# Fitting a minibinder to a winged helix-turn-helix regulator

The binder covers an exposed strand edge and a neighbouring helical surface on a winged helix-turn-helix transcriptional regulator from Nitrosocosmicus. It is an 83-residue minibinder that lays its second strand alongside the target's, while its second and third helices lean in beside it.

Target sequence: MNDRQPPPPSSSSSSPSPDPENILAILSDKPSLAILKLLDRKEYSIQQIASNLNLPVSSTYRKVNKLEHLHILKKAKIVRKDDGTDESFYTSRIDEIQISFKNNKMTCRVKNKEYSPDRIVRLWQGFK

Starting binder: NEEEEKIKEIAKKFLEKVKKVADNLEPFIKLYKILMSFPQISLELKKEFLEGLVEKYKKGEAKVEIDEDGNVDILIYLKESEQ

Here is the predicted structure of the unmutated complex.
Amino acid sequence: MNDRQPPPPSSSSSSPSPDPENILAILSDKPSLAILKLLDRKEYSIQQIASNLNLPVSSTYRKVNKLEHLHILKKAKIVRKDDGTDESFYTSRIDEIQISFKNNKMTCRVKNKEYSPDRIVRLWQGFK
Amino acid sequence: NEEEEKIKEIAKKFLEKVKKVADNLEPFIKLYKILMSFPQISLELKKEFLEGLVEKYKKGEAKVEIDEDGNVDILIYLKESEQ
Repeated sequence: MNDRQPPPPSSSSSSPSPDPENILAILSDKPSLAILKLLDRKEYSIQQIASNLNLPVSSTYRKVNKLEHLHILKKAKIVRKDDGTDESFYTSRIDEIQISFKNNKMTCRVKNKEYSPDRIVRLWQGFK
Repeated sequence: NEEEEKIKEIAKKFLEKVKKVADNLEPFIKLYKILMSFPQISLELKKEFLEGLVEKYKKGEAKVEIDEDGNVDILIYLKESEQ
């Protein structure tokens, strides 16, 4: 669609690393949280996300782009549509957020679990 | 004062909800106190985060723990619950 970034809602920050305030805001924004849960081991386009969650497409686009910029979501694939345009599909990069309070500081870590070496897990699940 | 009364009300509602779902309140009380000490985070964001955290904890999607140094860790699981 267009290549410009949505206007930054809050800030003066030019480069987001795992900033605790951004993480808290995401965890407190119900539409963003619904997007994250929807995309757990699933791949959807912006239109599919918006349809599944009954959200406006423009709002969904902005939230997904923010989440991708923060490395919480990633593009899983790009599919050429019948009308000749490309459609990006997204999925979650992360399985877990850890928020720690040490030395009067708040830090956040994200646990990526995109690659699961489940060869051992598959053998273990075979016992079930 | 007015801000102190708002903080007390947030604490009361938070702890009432936690008492219904957790056996050990200590990690939640420590979390509350530490979170409220962060001036760069708005009171409304703190309140909404705490409310959402209780909901995730009820579903088994979060843990709140104290380590041996007395520090608070929060874990938020984003995986779909399979079992």

All structures and binding effects here are computed, not measured. Each mutant carries substitutions in the binder and is compared with the working design, the best one so far.

## Mutant 1: F38W/D73Q

Problem: Is the predicted effect of F38W/D73Q on affinity enhancing, neutral or detrimental?

Solution: Neutral, so the starting binder remains the working design. In a binder loop, W38 meets target F101, N104, K105 and M106 just as phenylalanine does. On the second strand, Q73 keeps aspartate's hydrogen bond to target S100 and adds one to Q98. Both sites appear to have room for a larger side chain.

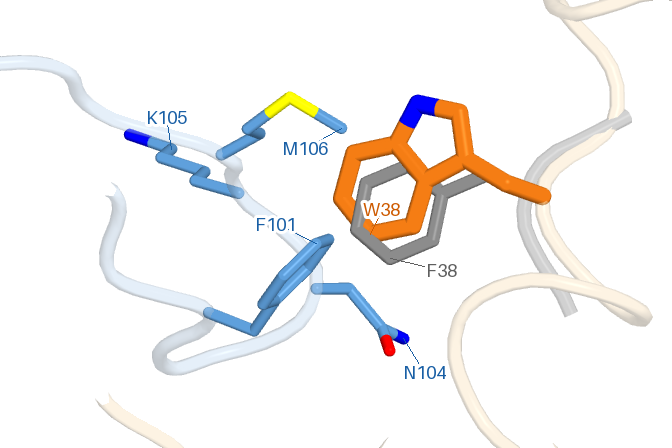
F38W beside target F101, N104, K105 and M106, with the old side chain gray, the new one orange and the target's residues blue. These views use one predicted model apiece and draw its polar contacts as dashes; the description keeps to bonds found in a majority of the models.

## Mutant 2: L31N/L45I

Problem: In your opinion, does L31N/L45I push predicted affinity up or down?

Solution: Far down, and it is discarded. Binder L31, in the second helix, rests against target F101, and L45, in the third, against target L24. The mutant has no reliable modelled placement. A polar asparagine beside an aromatic ring may be costly, but isoleucine's different branching could also contribute.

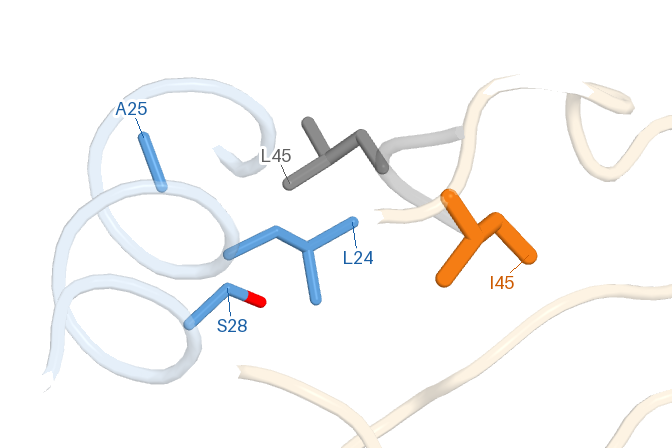
L45I near target L24, A25 and S28, with the mutant overlaid on the earlier design's pose.

## Mutant 3: I34L

Problem: Does I34L help, hurt or leave predicted binding alone?

Solution: It helps, and becomes the working design. Both side chains touch target F101 from the second helix, while binder I74 loses its contact with that ring. The contacts alone do not explain the gain; leucine may fit the ring better, and it generally suits helices better than isoleucine.

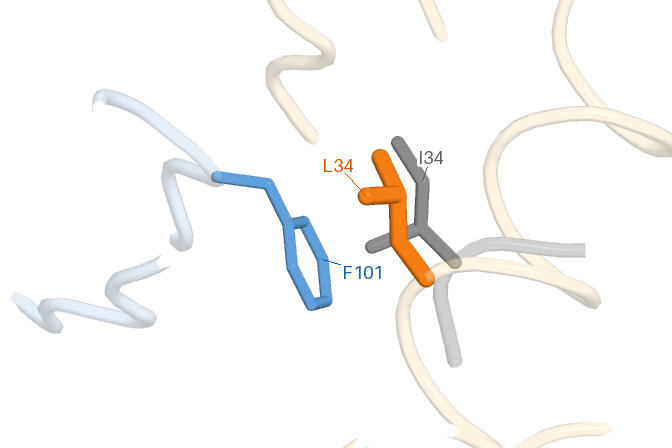
I34L beside target F101.

## Mutant 4: L35Q

Problem: Is binding expected to be worse or better with L35Q?

Solution: Worse, so leucine stays. From the second helix, L35 only grazes target L24, F101 and M106, whereas glutamine lies against F101. That closer contact probably brings a polar amide into greasy surroundings, where it gives up water for little return.

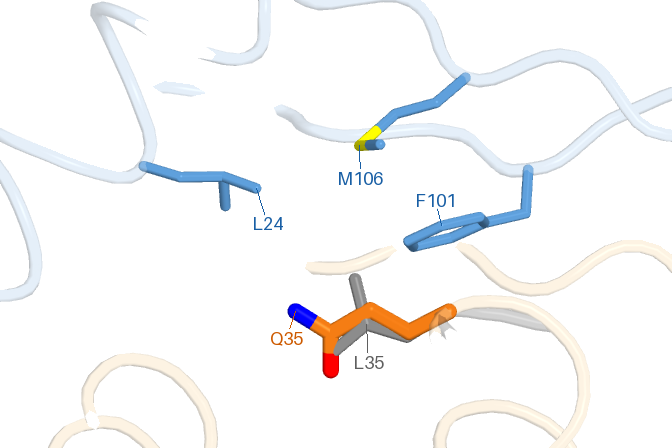
L35Q among target L24, F101 and M106.

## Mutant 5: N71D/V72N

Problem: How would you classify the predicted effect of N71D/V72N?

Solution: Strongly detrimental; neither is kept. On the second strand, binder N71 touches target K102, and V72 both contacts target F101 and forms a backbone hydrogen bond with it. No dependable arrangement emerges for the mutant. Losing a hydrophobic, strand-favoring valine is a plausible cause, though N71D may share the blame.

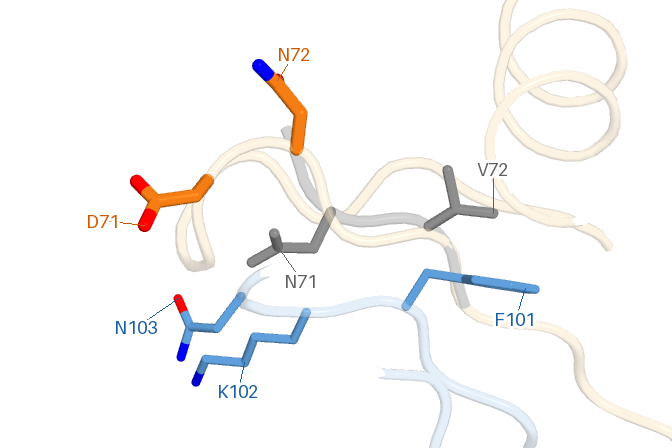
N71D/V72N near target F101, K102 and N103, with the mutant overlaid on the earlier design's pose.

## Mutant 6: L45V/K79R

Problem: Which way do you think L45V/K79R moves computed affinity?

Solution: Up, and both enter the working design. Binder V45 keeps leucine's contact with target L24 but gives up A25. In the loop after the second strand, R79 forms a salt bridge with target D95 in place of lysine's backbone hydrogen bond, still near the like charge of target R41. The third helix also seems to resettle, with binder E48 now touching target S28. Either substitution could be responsible.

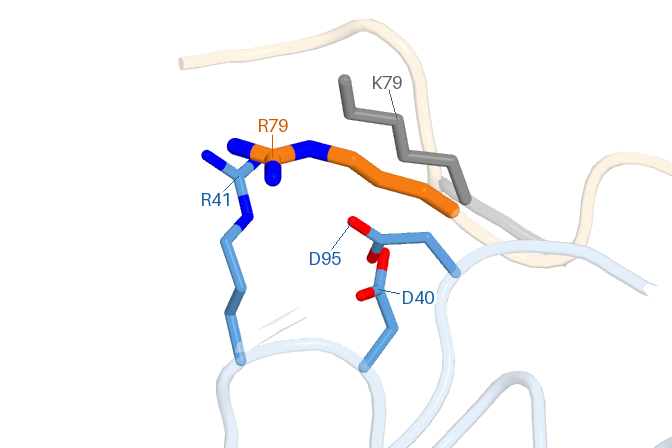
K79R beside target D40, R41 and D95.

## Mutant 7: Q40R

Problem: Would you rate Q40R as helpful, harmful or neutral for predicted binding?

Solution: Neutral, so glutamine stays. Binder loop residue Q40 touches target E21, and arginine adds a salt bridge to that contact. Water competes well for exposed charges, which may be why the pairing earns nothing.

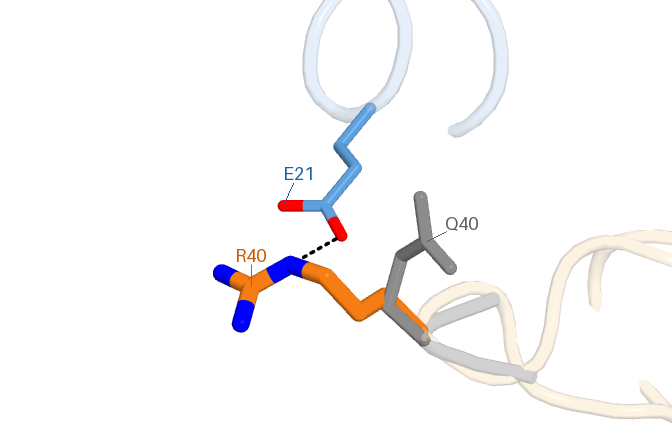
Q40R beside target E21.

## Mutant 8: D73Q/Y77Q

Problem: Is modelled binding worse or better with D73Q/Y77Q?

Solution: Neither, and the working design stands. Binder Q73 preserves aspartate's hydrogen bonds to target Q98 and S100. Further along the strand, Y77 lies against target E96, while glutamine only brushes D95 and E96. The aromatic ring seems dispensable on this polar surface.

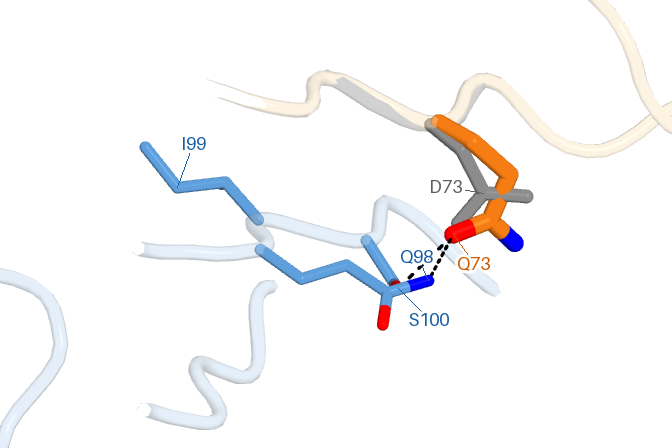
D73Q beside target Q98, I99 and S100.

## Mutant 9: L78V/R79K

Problem: Should the predicted effect of L78V/R79K be classed as enhancing, neutral or detrimental?

Solution: Detrimental, and it is set aside. Just past the strand, binder V78 keeps leucine's contacts with target I94, D95 and I97 and adds L36. K79 trades the salt bridge with target D95 for a backbone hydrogen bond. The loss could reflect a looser fit for valine, the missing charge pair, or both.

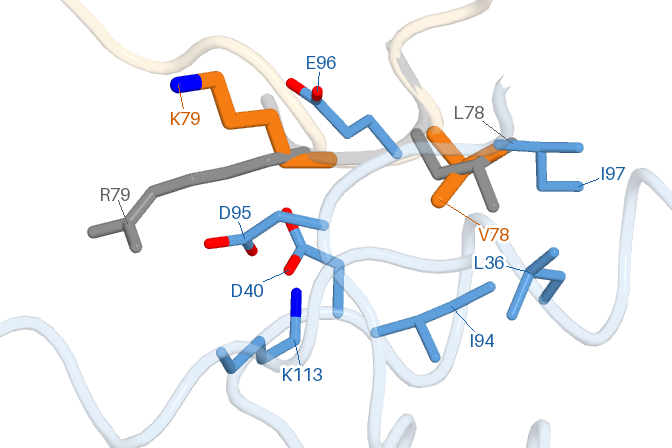
L78V/R79K among target L36, D40, I94, D95, E96, I97 and K113.

## Mutant 10: S37G/E48G

Problem: What is your view of S37G/E48G: does predicted affinity rise or fall?

Solution: It rises, and both join the working design. Binder position 37, in the second helix, has no consistent target contact before or after. In the third helix, E48 touches target S28, while glycine barely reaches L27 and S28. The contacts do not explain the gain. Glycine usually destabilizes helices, but here it might relieve crowding.

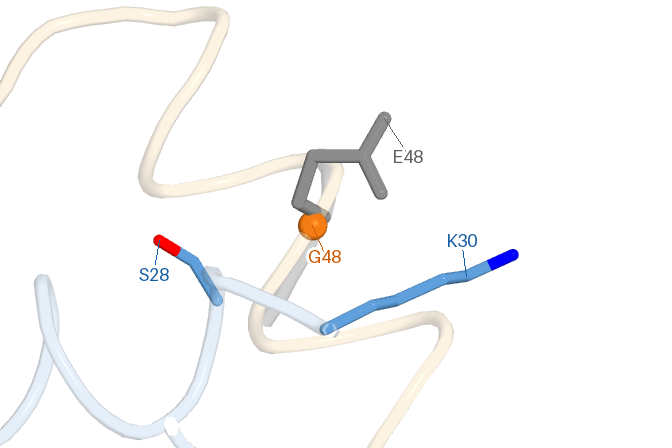
E48G near target S28 and K30.

## Mutant 11: I74V/I76V

Problem: Is I74V/I76V predicted to help, hurt or be neutral?

Solution: Neutral; the isoleucines stay. Binder V74 loses its side-chain contact with target I99, while V76 still touches target L27. Their backbone hydrogen bonds to target I99 and I97 persist, suggesting that strand pairing matters more here than an extra methyl group.

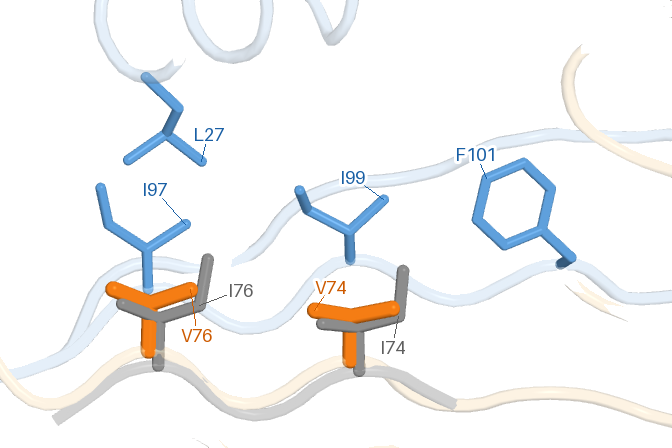
I74V/I76V among target L27, I97, I99 and F101.

## Mutant 12: N71E/L78V

Problem: With N71E/L78V, is predicted binding worse or better?

Solution: Worse, so neither is adopted. Binder E71 touches target F101 as well as K102, and V78 retains leucine's partners. Binder D67 gains a salt bridge with target K102, while R79 loses a backbone hydrogen bond to target D95. L78V also appears in mutant 9, which makes the shorter side chain a suspect, although it is not tested alone.

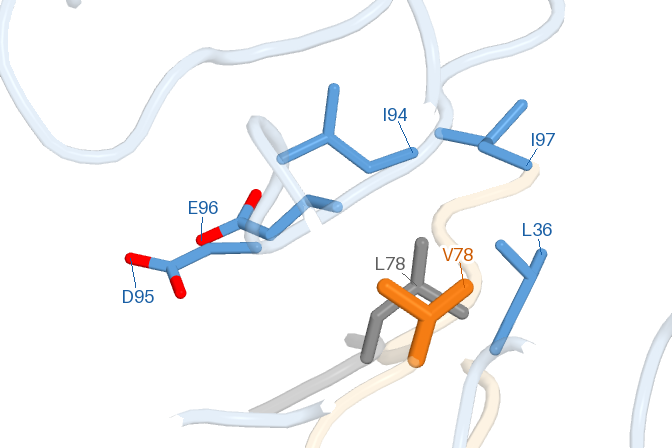
L78V among target L36, I94, D95, E96 and I97.

## Mutant 13: D73T/L75T

Problem: In which class does D73T/L75T fall for computed affinity: enhancing, neutral or detrimental?

Solution: Neutral, and it is not carried forward. Binder T73 touches target Q98 instead of hydrogen bonding to S100. L75 rests against target E96 and Q98, which T75 only skims. Threonine suits strands and polar surroundings, perhaps offsetting the lost contacts.

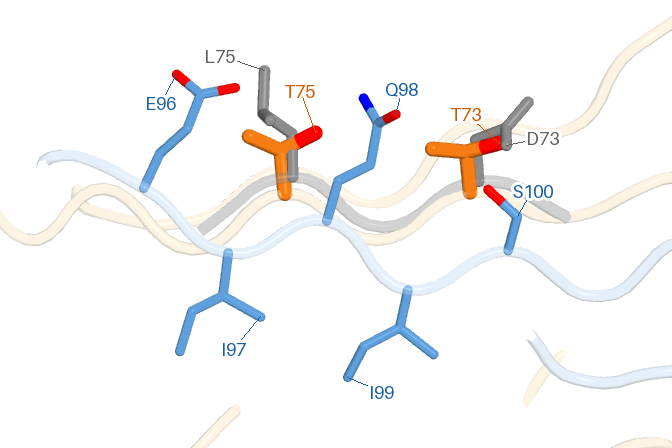
D73T/L75T along target E96, I97, Q98, I99 and S100.

## Mutant 14: D73T

Problem: Would you say D73T alone sends predicted affinity up or down?

Solution: Neither direction, it seems, and aspartate stays. The binder again exchanges its hydrogen bond to target S100 for a contact with Q98. With the substitution isolated, that bond looks optional.

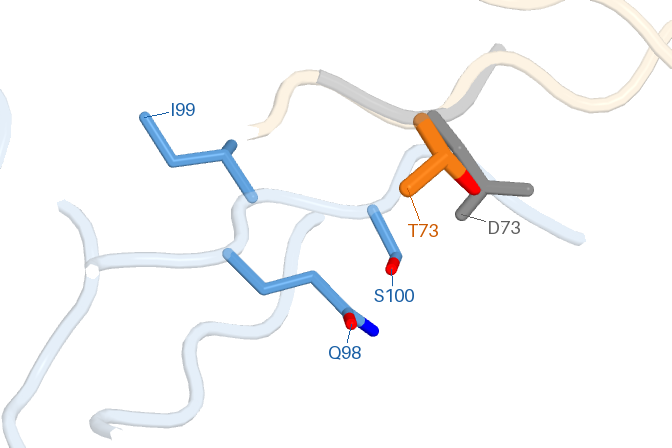
D73T beside target Q98, I99 and S100.

## Mutant 15: F38M/V45L

Problem: How do you rate F38M/V45L for predicted binding?

Solution: It hurts, and is dropped. Binder M38 meets target F101, K105 and M106 as phenylalanine does, and L45 reaches target E21 and A25 in addition to L24. Flexible methionine may replace a flat ring poorly, or leucine may crowd the target helix, which would agree with mutant 6. The two effects cannot be separated.

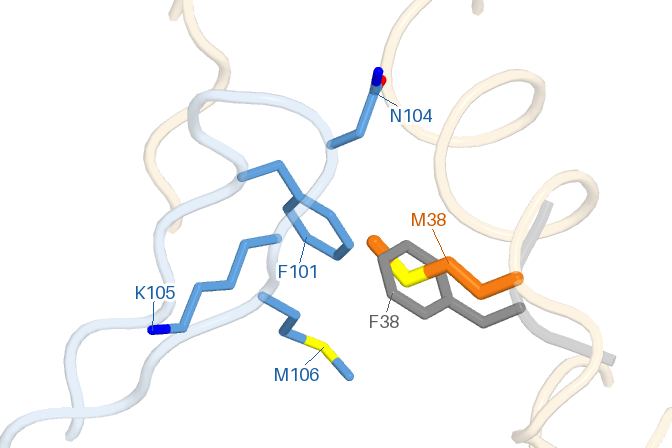
F38M beside target F101, N104, K105 and M106.

## Mutant 16: K13R/I74V

Problem: Does modelled binding get worse or better with K13R/I74V?

Solution: Neither, so the working design is unchanged. Binder position 13, in the first helix, makes no lasting target contact as lysine or arginine. V74 again loses its side-chain contact with target I99 but keeps the backbone hydrogen bond, which appears sufficient.

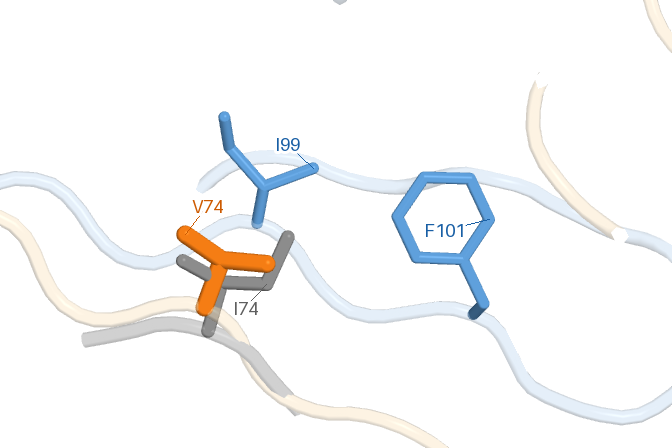
I74V beside target I99 and F101.

## Mutant 17: I74V/L75T

Problem: Is I74V/L75T expected to be enhancing, neutral or detrimental for affinity?

Solution: Neutral, and neither is retained. Binder V74 stays paired with target I99 through the backbone alone, and T75 largely withdraws from target E96 and Q98. The middle of the strand apparently tolerates smaller, strand-favoring residues.

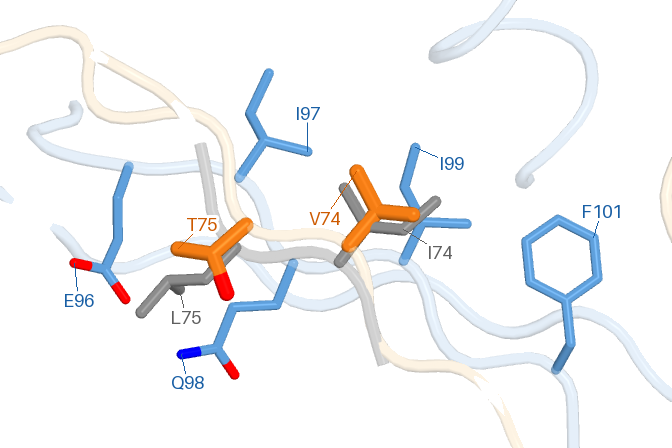
I74V/L75T along target E96, I97, Q98, I99 and F101.

## What this target wants

The best design is mutant 10, carrying I34L/S37G/L45V/E48G/K79R. It is predicted to bind far better than the starting binder, with a confidently modelled interface.

Final binder: NEEEEKIKEIAKKFLEKVKKVADNLEPFIKLYKLLMGFPQISLEVKKGFLEGLVEKYKKGEAKVEIDEDGNVDILIYLRESEQ

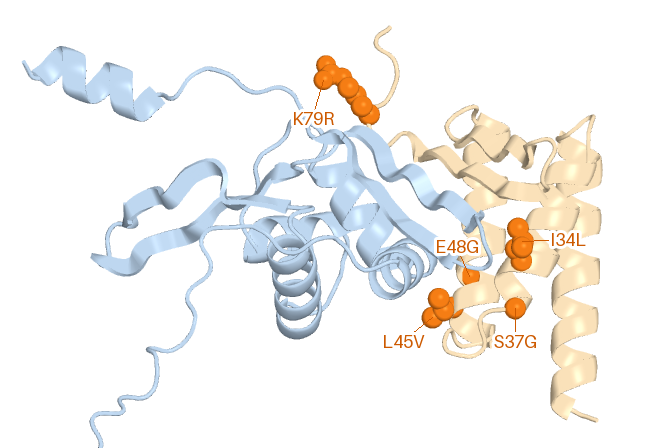
The whole final complex, with the target pale blue, the binder pale orange and side chains that differ from the start as orange spheres.

The predictions favor a strand-paired binder with a hydrophobic cover over the target's exposed nonpolar residues. Binder V72, I74, I76 and L78 pair through their backbones with target F101, I99, I97 and D95. Valine serves as well as isoleucine at 74 and 76, while leucine looks safer at 78.

Around target F101, the predictions favor binder L31, L34, L35, V72 and an aromatic residue at 38. Binder I41, V45 and F49 cover target L24. Valine at 45, arginine at 79 near target D95, and glycines at 37 and 48 all belong to the preferred design, though each arrives with a partner and has no separate credit.

The main thing to avoid is a polar side chain around target F101: L35Q lowers predicted affinity, and the largest losses include L31N or V72N. Binder positions 73, 75 and 77 face polar target residues and accept the changes tried, while extra polar contacts at 40 and 73 bring no predicted gain.